Sequence variants of a minibinder against FabZ

The target is 3-hydroxyacyl-[acyl-carrier-protein] dehydratase FabZ from an Omnitrophica bacterium.

Target sequence: MLTIMQLEKILPQRYPFLLIDRVLNFEENKQLVAIKNVTINEPFFSGHFPNLPVMPGVLILEAMAQAAIILYAQSKHIRKNEVNYYFAKVDVKFKKSVVPGDQVRIEIEAEKMLTKMAITKATASVSGDIVAQGRIAFSIQKTEK

Starting binder sequence: DDDPNASIAVVPSLDDKGRPIRELIFRYYGRVVVRMFVESKGDFSIKVENLPSSKFLQFRRMEFRLAQRDPEVRAIVEQ

Folding the sequences together gives this model.
Amino acid sequence: MLTIMQLEKILPQRYPFLLIDRVLNFEENKQLVAIKNVTINEPFFSGHFPNLPVMPGVLILEAMAQAAIILYAQSKHIRKNEVNYYFAKVDVKFKKSVVPGDQVRIEIEAEKMLTKMAITKATASVSGDIVAQGRIAFSIQKTEK
Amino acid sequence: DDDPNASIAVVPSLDDKGRPIRELIFRYYGRVVVRMFVESKGDFSIKVENLPSSKFLQFRRMEFRLAQRDPEVRAIVEQ
């Protein structure tokens, strides 16, 4: 299990864009399970949308990508800002809205984990129902000083 | 506040089955890097290509602003 303080050593994002609250399960180079708790107080509900609070799809995708990066970074012992991540190809379909009160469970499964790239299958669910699913392929470039 | 090399537009397109759709595209240095659309079955999709991960949230900000004033954009992204 990884706490938020441990995640802050892996990911450079901070409030309000660090979206992963906790990692529940981790198998090096294989899979990861993480959660995002969605509350009525999330800043992204401001204006999205009046009388229709739904988590933006782009932020669900961002949370899934953060989880995929955590799997890669933790497996390769990479700390924040040691590398830059580059989305090579991301393809995510959304099946159900995410609303206040939901806990989004994000499951990442490694399809490829290579020295400078990864391909992962990502599934986001709420109470056992898939809300988003797709593939996240990214490359890794070492940060220069 | 806006990146001069980034733009957003709604364009006509085709889904995977050749059916006409309207998609929200994001360009970065002239390249389409993000596509958002609703498929014929009603599923919302986002596709990203060749984009630094640090830039993705910038496009969320652009999308949010446009959705506030453009009902076509809102219809695509409120899924």

All structures and binding effects described here are computed predictions, not measurements.

What happens to binding if we make R60→L/R74→Y in the starting binder, our first parent sequence? Predicted binding gets weaker. In the binder's first helix, leucine meets target V58 and L59 just as R60 does, and in the second helix, tyrosine takes over the contact with target F49. The partners are unchanged, so they do not explain the decline or show which mutation causes it.

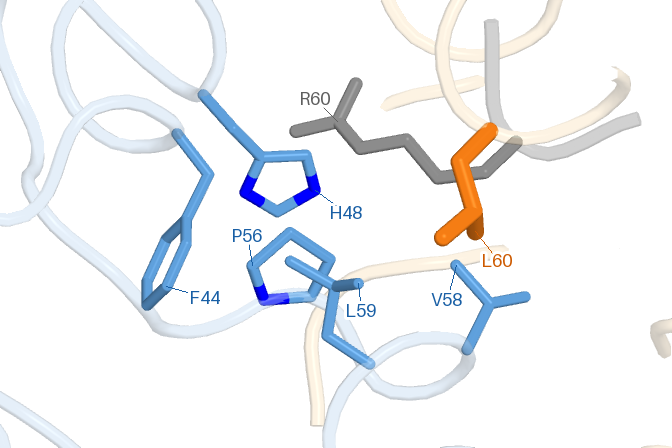
R60→L near target F44, H48, P56, V58 and L59, with the old side chain gray, the new one orange and target residues blue. Only one of the repeated predictions is pictured each time, with dashes for its possible hydrogen bonds; the text counts only contacts that most of the models share.

Does V48→M/R74→Y make this a weaker binder? Yes, it is predicted to be far weaker. Binder V48 lies in the fourth strand, pairing its backbone with target V90 and resting against target F87 and V90. Methionine keeps these interactions, but binder I46 loses target G57 and binder L57 loses target E62. The longer side chain may shift the fit, although R74→Y could share the blame.

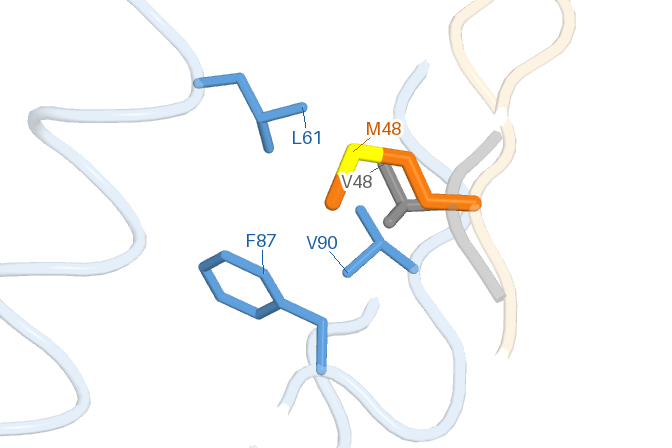
V48→M with target L61, F87 and V90.

In short, what is the expected effect of I46→F/P52→Y? It is expected to diminish binding greatly. In the parent sequence, strand residue I46 nestles among target G57, V58, L61 and F94, while binder P52 touches target Y86. The mutant cannot be placed reliably on the target. Aromatic rings may be too bulky at one or both sites.

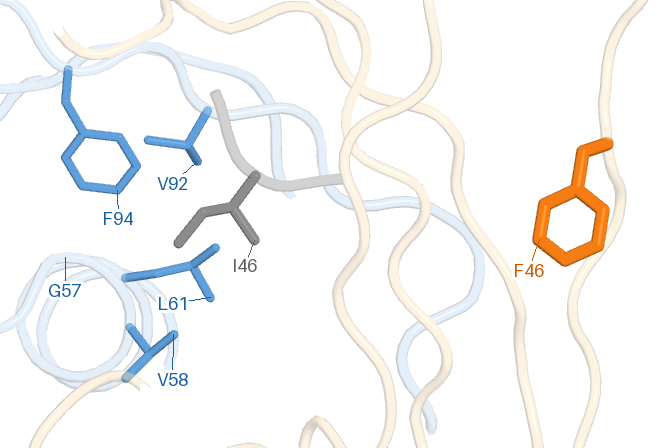
I46→F, laid onto the parent sequence's pose, with target G57, V58, L61, V92 and F94.

Is P52→W/R74→A deleterious to binding? Yes, severely so in the prediction. The mutations replace the proline beside target Y86 and remove the long side chain that reaches target F49, and no dependable binding arrangement emerges. Both mutants with an aromatic residue at binder position 52 fare badly, which suggests keeping proline, but neither tests that position alone.

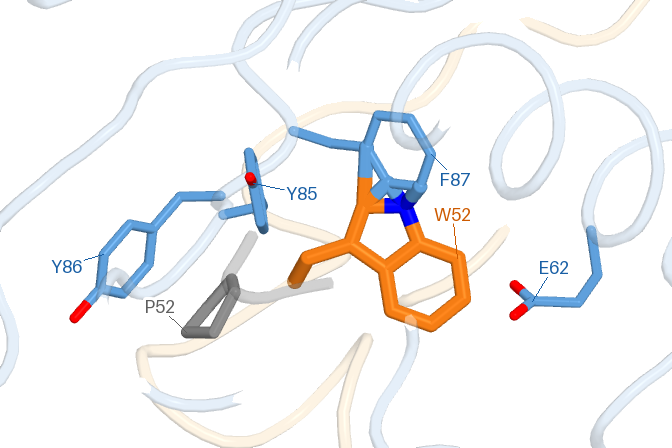
P52→W with target E62, Y85, Y86 and F87.

What happens if we go with V48→F by itself? Predicted binding gets much weaker, and this time a single mutation is responsible. Valine fits against target F87 and V90, whereas the phenylalanine mutant has no trustworthy placement. A reasonable inference is that the ring needs more room than is available where the binder and target strands pair.

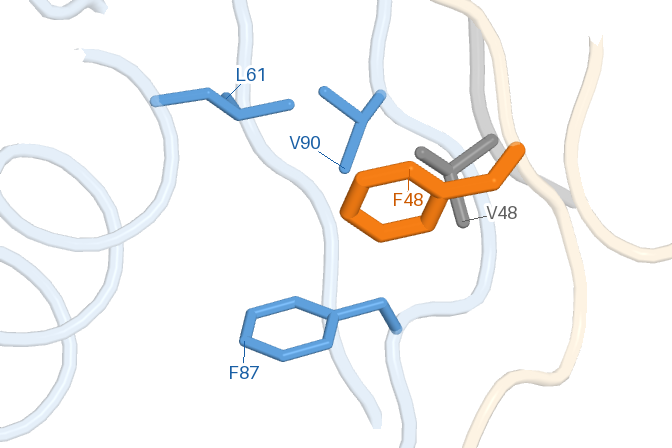
V48→F with target L61, F87 and V90.

Would V48→T/L51→M weaken the binder? Yes, by a large predicted margin. Both residues belong to the fourth strand, where V48 makes backbone hydrogen bonds with target V90 and L51 with target F87. The mutant's position is too uncertain to read new contacts from. Threonine is shaped like valine but puts a hydroxyl into a nonpolar site, a possible cost that cannot be separated here from that of L51→M.

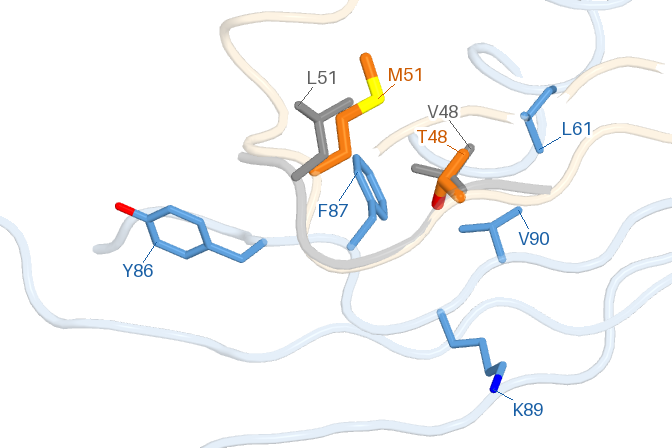
V48→T/L51→M with target L61, Y86, F87, K89 and V90.

What effect should we expect from E39→D/S53→R? It is expected to enhance binding, and this mutant becomes the parent sequence. At the start of the first helix, serine hydrogen-bonds to the backbone of target Y85 and touches Y85 and F87. Arginine gives up that hydrogen bonding in this model but keeps both neighbors, reaches target I69 and forms a salt bridge with target E62.

In the third strand, D39 preserves the salt bridge to target K93. Nearby, binder S45 gains a hydrogen bond to that lysine, and binder D43 settles against target K95. The arginine's new charge pair is a plausible source of the gain, though the two mutations are not tested separately.

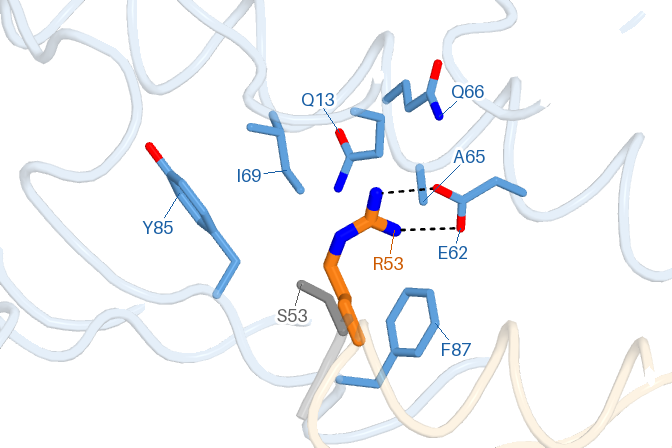
S53→R with target Q13, E62, A65, Q66, I69, Y85 and F87.

Is R60→I harmful to binding? No, it is predicted to be advantageous, and it is carried forward. Isoleucine contacts the same target residues as arginine, V58 and L59, while binder F64 gains a contact with target F44. This nonpolar patch probably suits a compact hydrocarbon better than a charged side chain. Leucine here belongs to a losing mutant, but that result could reflect its different shape or the accompanying R74→Y.

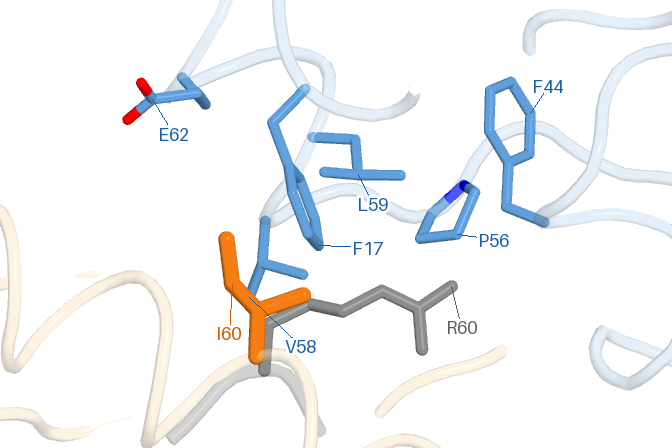
R60→I with target F17, F44, P56, V58, L59 and E62.

What happens to binding with S45→W? Very little: the prediction is roughly unchanged, and the parent sequence stays. This strand position trades its hydrogen bond to target K93 for packing against V92 and K93. Binder D43 switches its salt bridge from target K95 to K93, and binder D39 loses its own. The added packing and the lost charge pairing may cancel out.

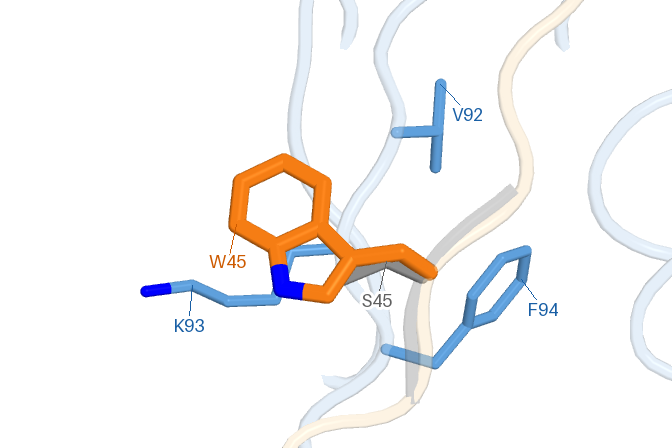
S45→W with target V92, K93 and F94.

Does R74→K make the binder weaker? Not weaker, just equivalent in the prediction, so arginine is retained. Lysine lies against target F49 as arginine does. Both offer a long hydrocarbon stem ending in a positive charge, which may be why either serves beside this ring.

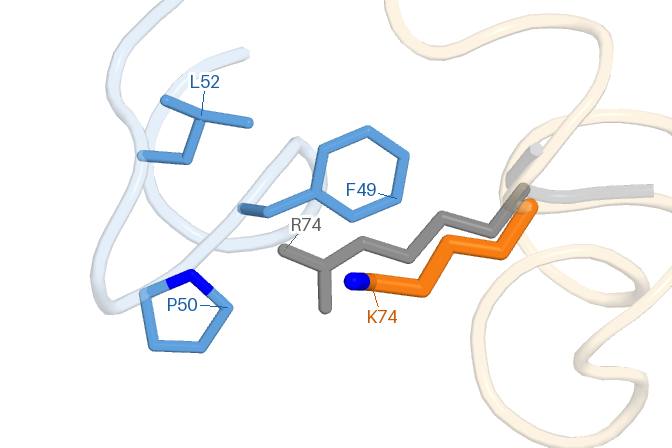
R74→K with target F49, P50 and L52.

Briefly, what is the expected effect of S45→N/K47→F? It is expected to have essentially none, and neither mutation is kept. Asparagine maintains serine's hydrogen bond to target K93. Further along the strand, phenylalanine still touches target D91 but cannot form lysine's salt bridge. New contacts elsewhere, including binder F56 with target V58 and binder R61 with target F17, may make up the difference.

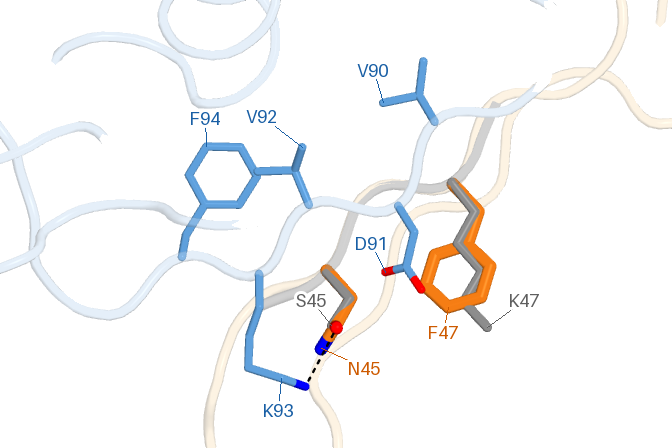
S45→N/K47→F with target V90, D91, V92, K93 and F94.

Is V48→T/R53→T deleterious? Yes, modelled binding falls below that of the parent sequence. T48 adds a hydrogen bond to the backbone of target V90 but loses valine's contact with target F87. T53 hydrogen-bonds to target Y85, much as serine does, while giving up the salt bridge to target E62 and the reach to I69. Binder N50 also loses its backbone bonds to target F87 and A88. The new hydrogen bonds apparently do not repay these losses, and either mutation could contribute.

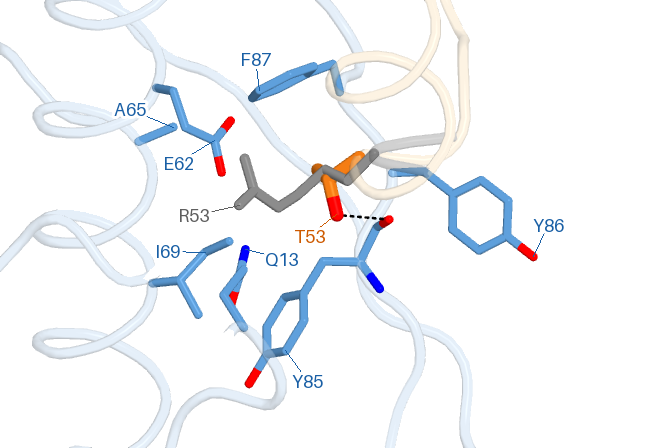
R53→T with target Q13, E62, A65, I69, Y85, Y86 and F87.

What happens if we choose L57→V? Predicted binding stays about the same, so leucine remains. In the first helix, leucine touches target F17 and E62, while the shorter valine reaches only F17. Binder R61 also comes into contact with that ring. Either this compensates, or leucine's contact with E62 matters little.

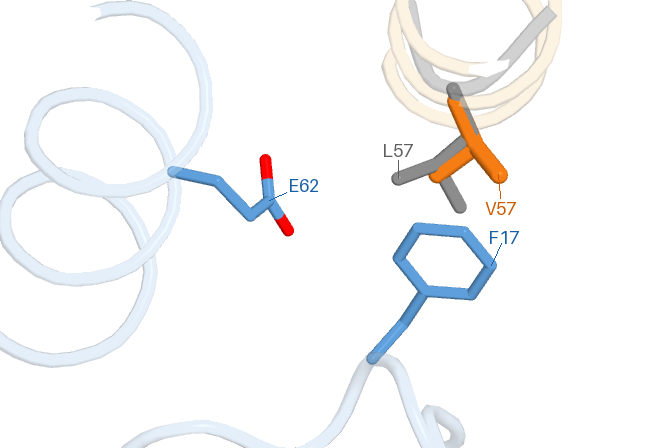
L57→V with target F17 and E62.

Might F44→I/E78→R give a weaker binder? No, it is computed to be equivalent, and the parent sequence stands. Isoleucine keeps binder F44's backbone pairing and side-chain contact with target F94. In the second helix, arginine keeps glutamate's contact with target F49 and adds L52, suggesting that charge is not decisive there. Meanwhile, binder I46 gains target V92 but loses G57 and V58, so contacts are rearranged without a clear benefit.

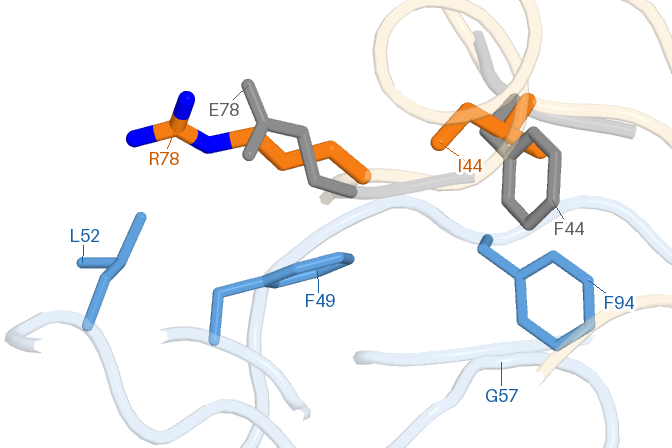
Binder F44→I/E78→R with target F49, L52, G57 and F94.

What is the expected effect of S45→V/F64→L? It is expected to enhance binding, and both mutations enter the parent sequence. Valine replaces serine's hydrogen bond to target K93 with packing against that lysine, and its branched shape generally suits a strand. In the first helix, F64 touches target F44, H48, P56 and L59, whereas leucine keeps only P56.

Other binder residues gain, however: I60 reaches target E62, R61 meets target F17, and Q68 hydrogen-bonds to the backbone of target S46. The smaller side chain may let the helix sit more comfortably, but the credit belongs to the pair.

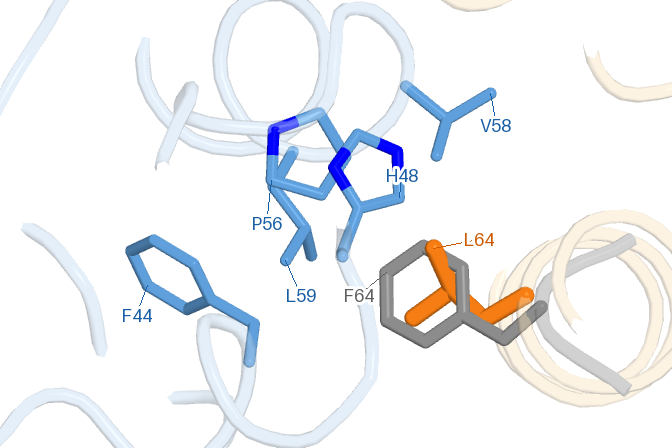
F64→L with target F44, H48, P56, V58 and L59.

Is L14→V/Q68→E detrimental to binding? No, it is predicted to be neutral, and it is not adopted. Position 14, in the first strand, has no consistent contact with the target as either residue. In the first helix, glutamate stays against target G47 but loses glutamine's hydrogen bond to the backbone of target S46, which suggests that this bond is dispensable.

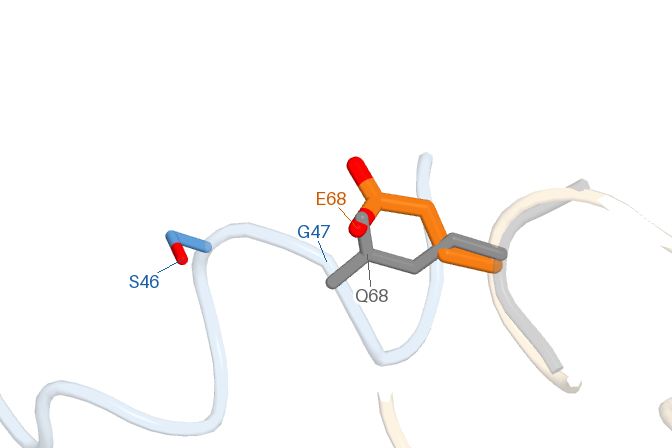
Q68→E with target S46 and G47.

The best design overall carries E39→D/S45→V/S53→R/R60→I/F64→L. It is predicted to bind far better than the starting sequence, and its interface is modelled with confidence.

Final binder sequence: DDDPNASIAVVPSLDDKGRPIRELIFRYYGRVVVRMFVDSKGDFVIKVENLPRSKFLQFIRMELRLAQRDPEVRAIVEQ

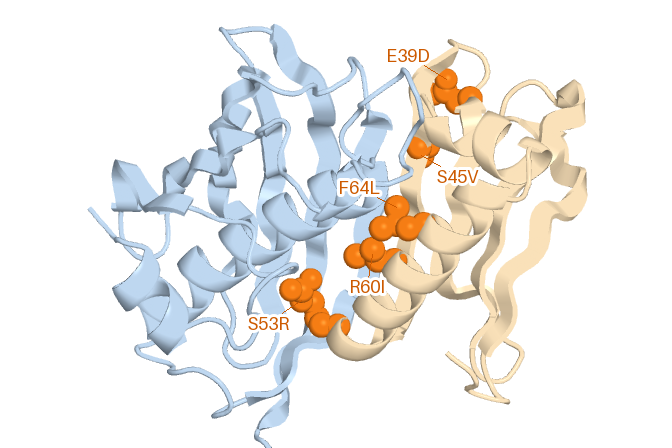
The whole final complex, with the target pale blue, the binder pale orange and side chains that differ from the start shown as orange spheres.

The predictions favor a binder that pairs a strand with the target and lays a helix alongside it. Binder F44, I46, V48, N50 and L51 make backbone hydrogen bonds along the target stretch from F87 to F94. The clearest side-chain preference is for compact, nonpolar valine at 48. Isoleucine at 46 and proline at 52 are worth keeping, and valine at 45 is favored together with leucine at 64. In the first helix, the best design uses arginine at 53 to reach target E62, phenylalanine at 56 against target L61 and F87, and isoleucine at 60 to cover target V58 and L59.

Around this core, binder D39, D43 and K47 complement the charges of target K93, K95 and D91, although binder positions 44, 47, 57, 68 and 78 accept the replacements tried, and 74 accepts lysine. The predictions argue most directly against phenylalanine at 48. On the less certain evidence of paired mutations, they also disfavor methionine or threonine at 48, aromatic residues at 46 and 52, a short side chain at 53, and tyrosine or alanine at 74.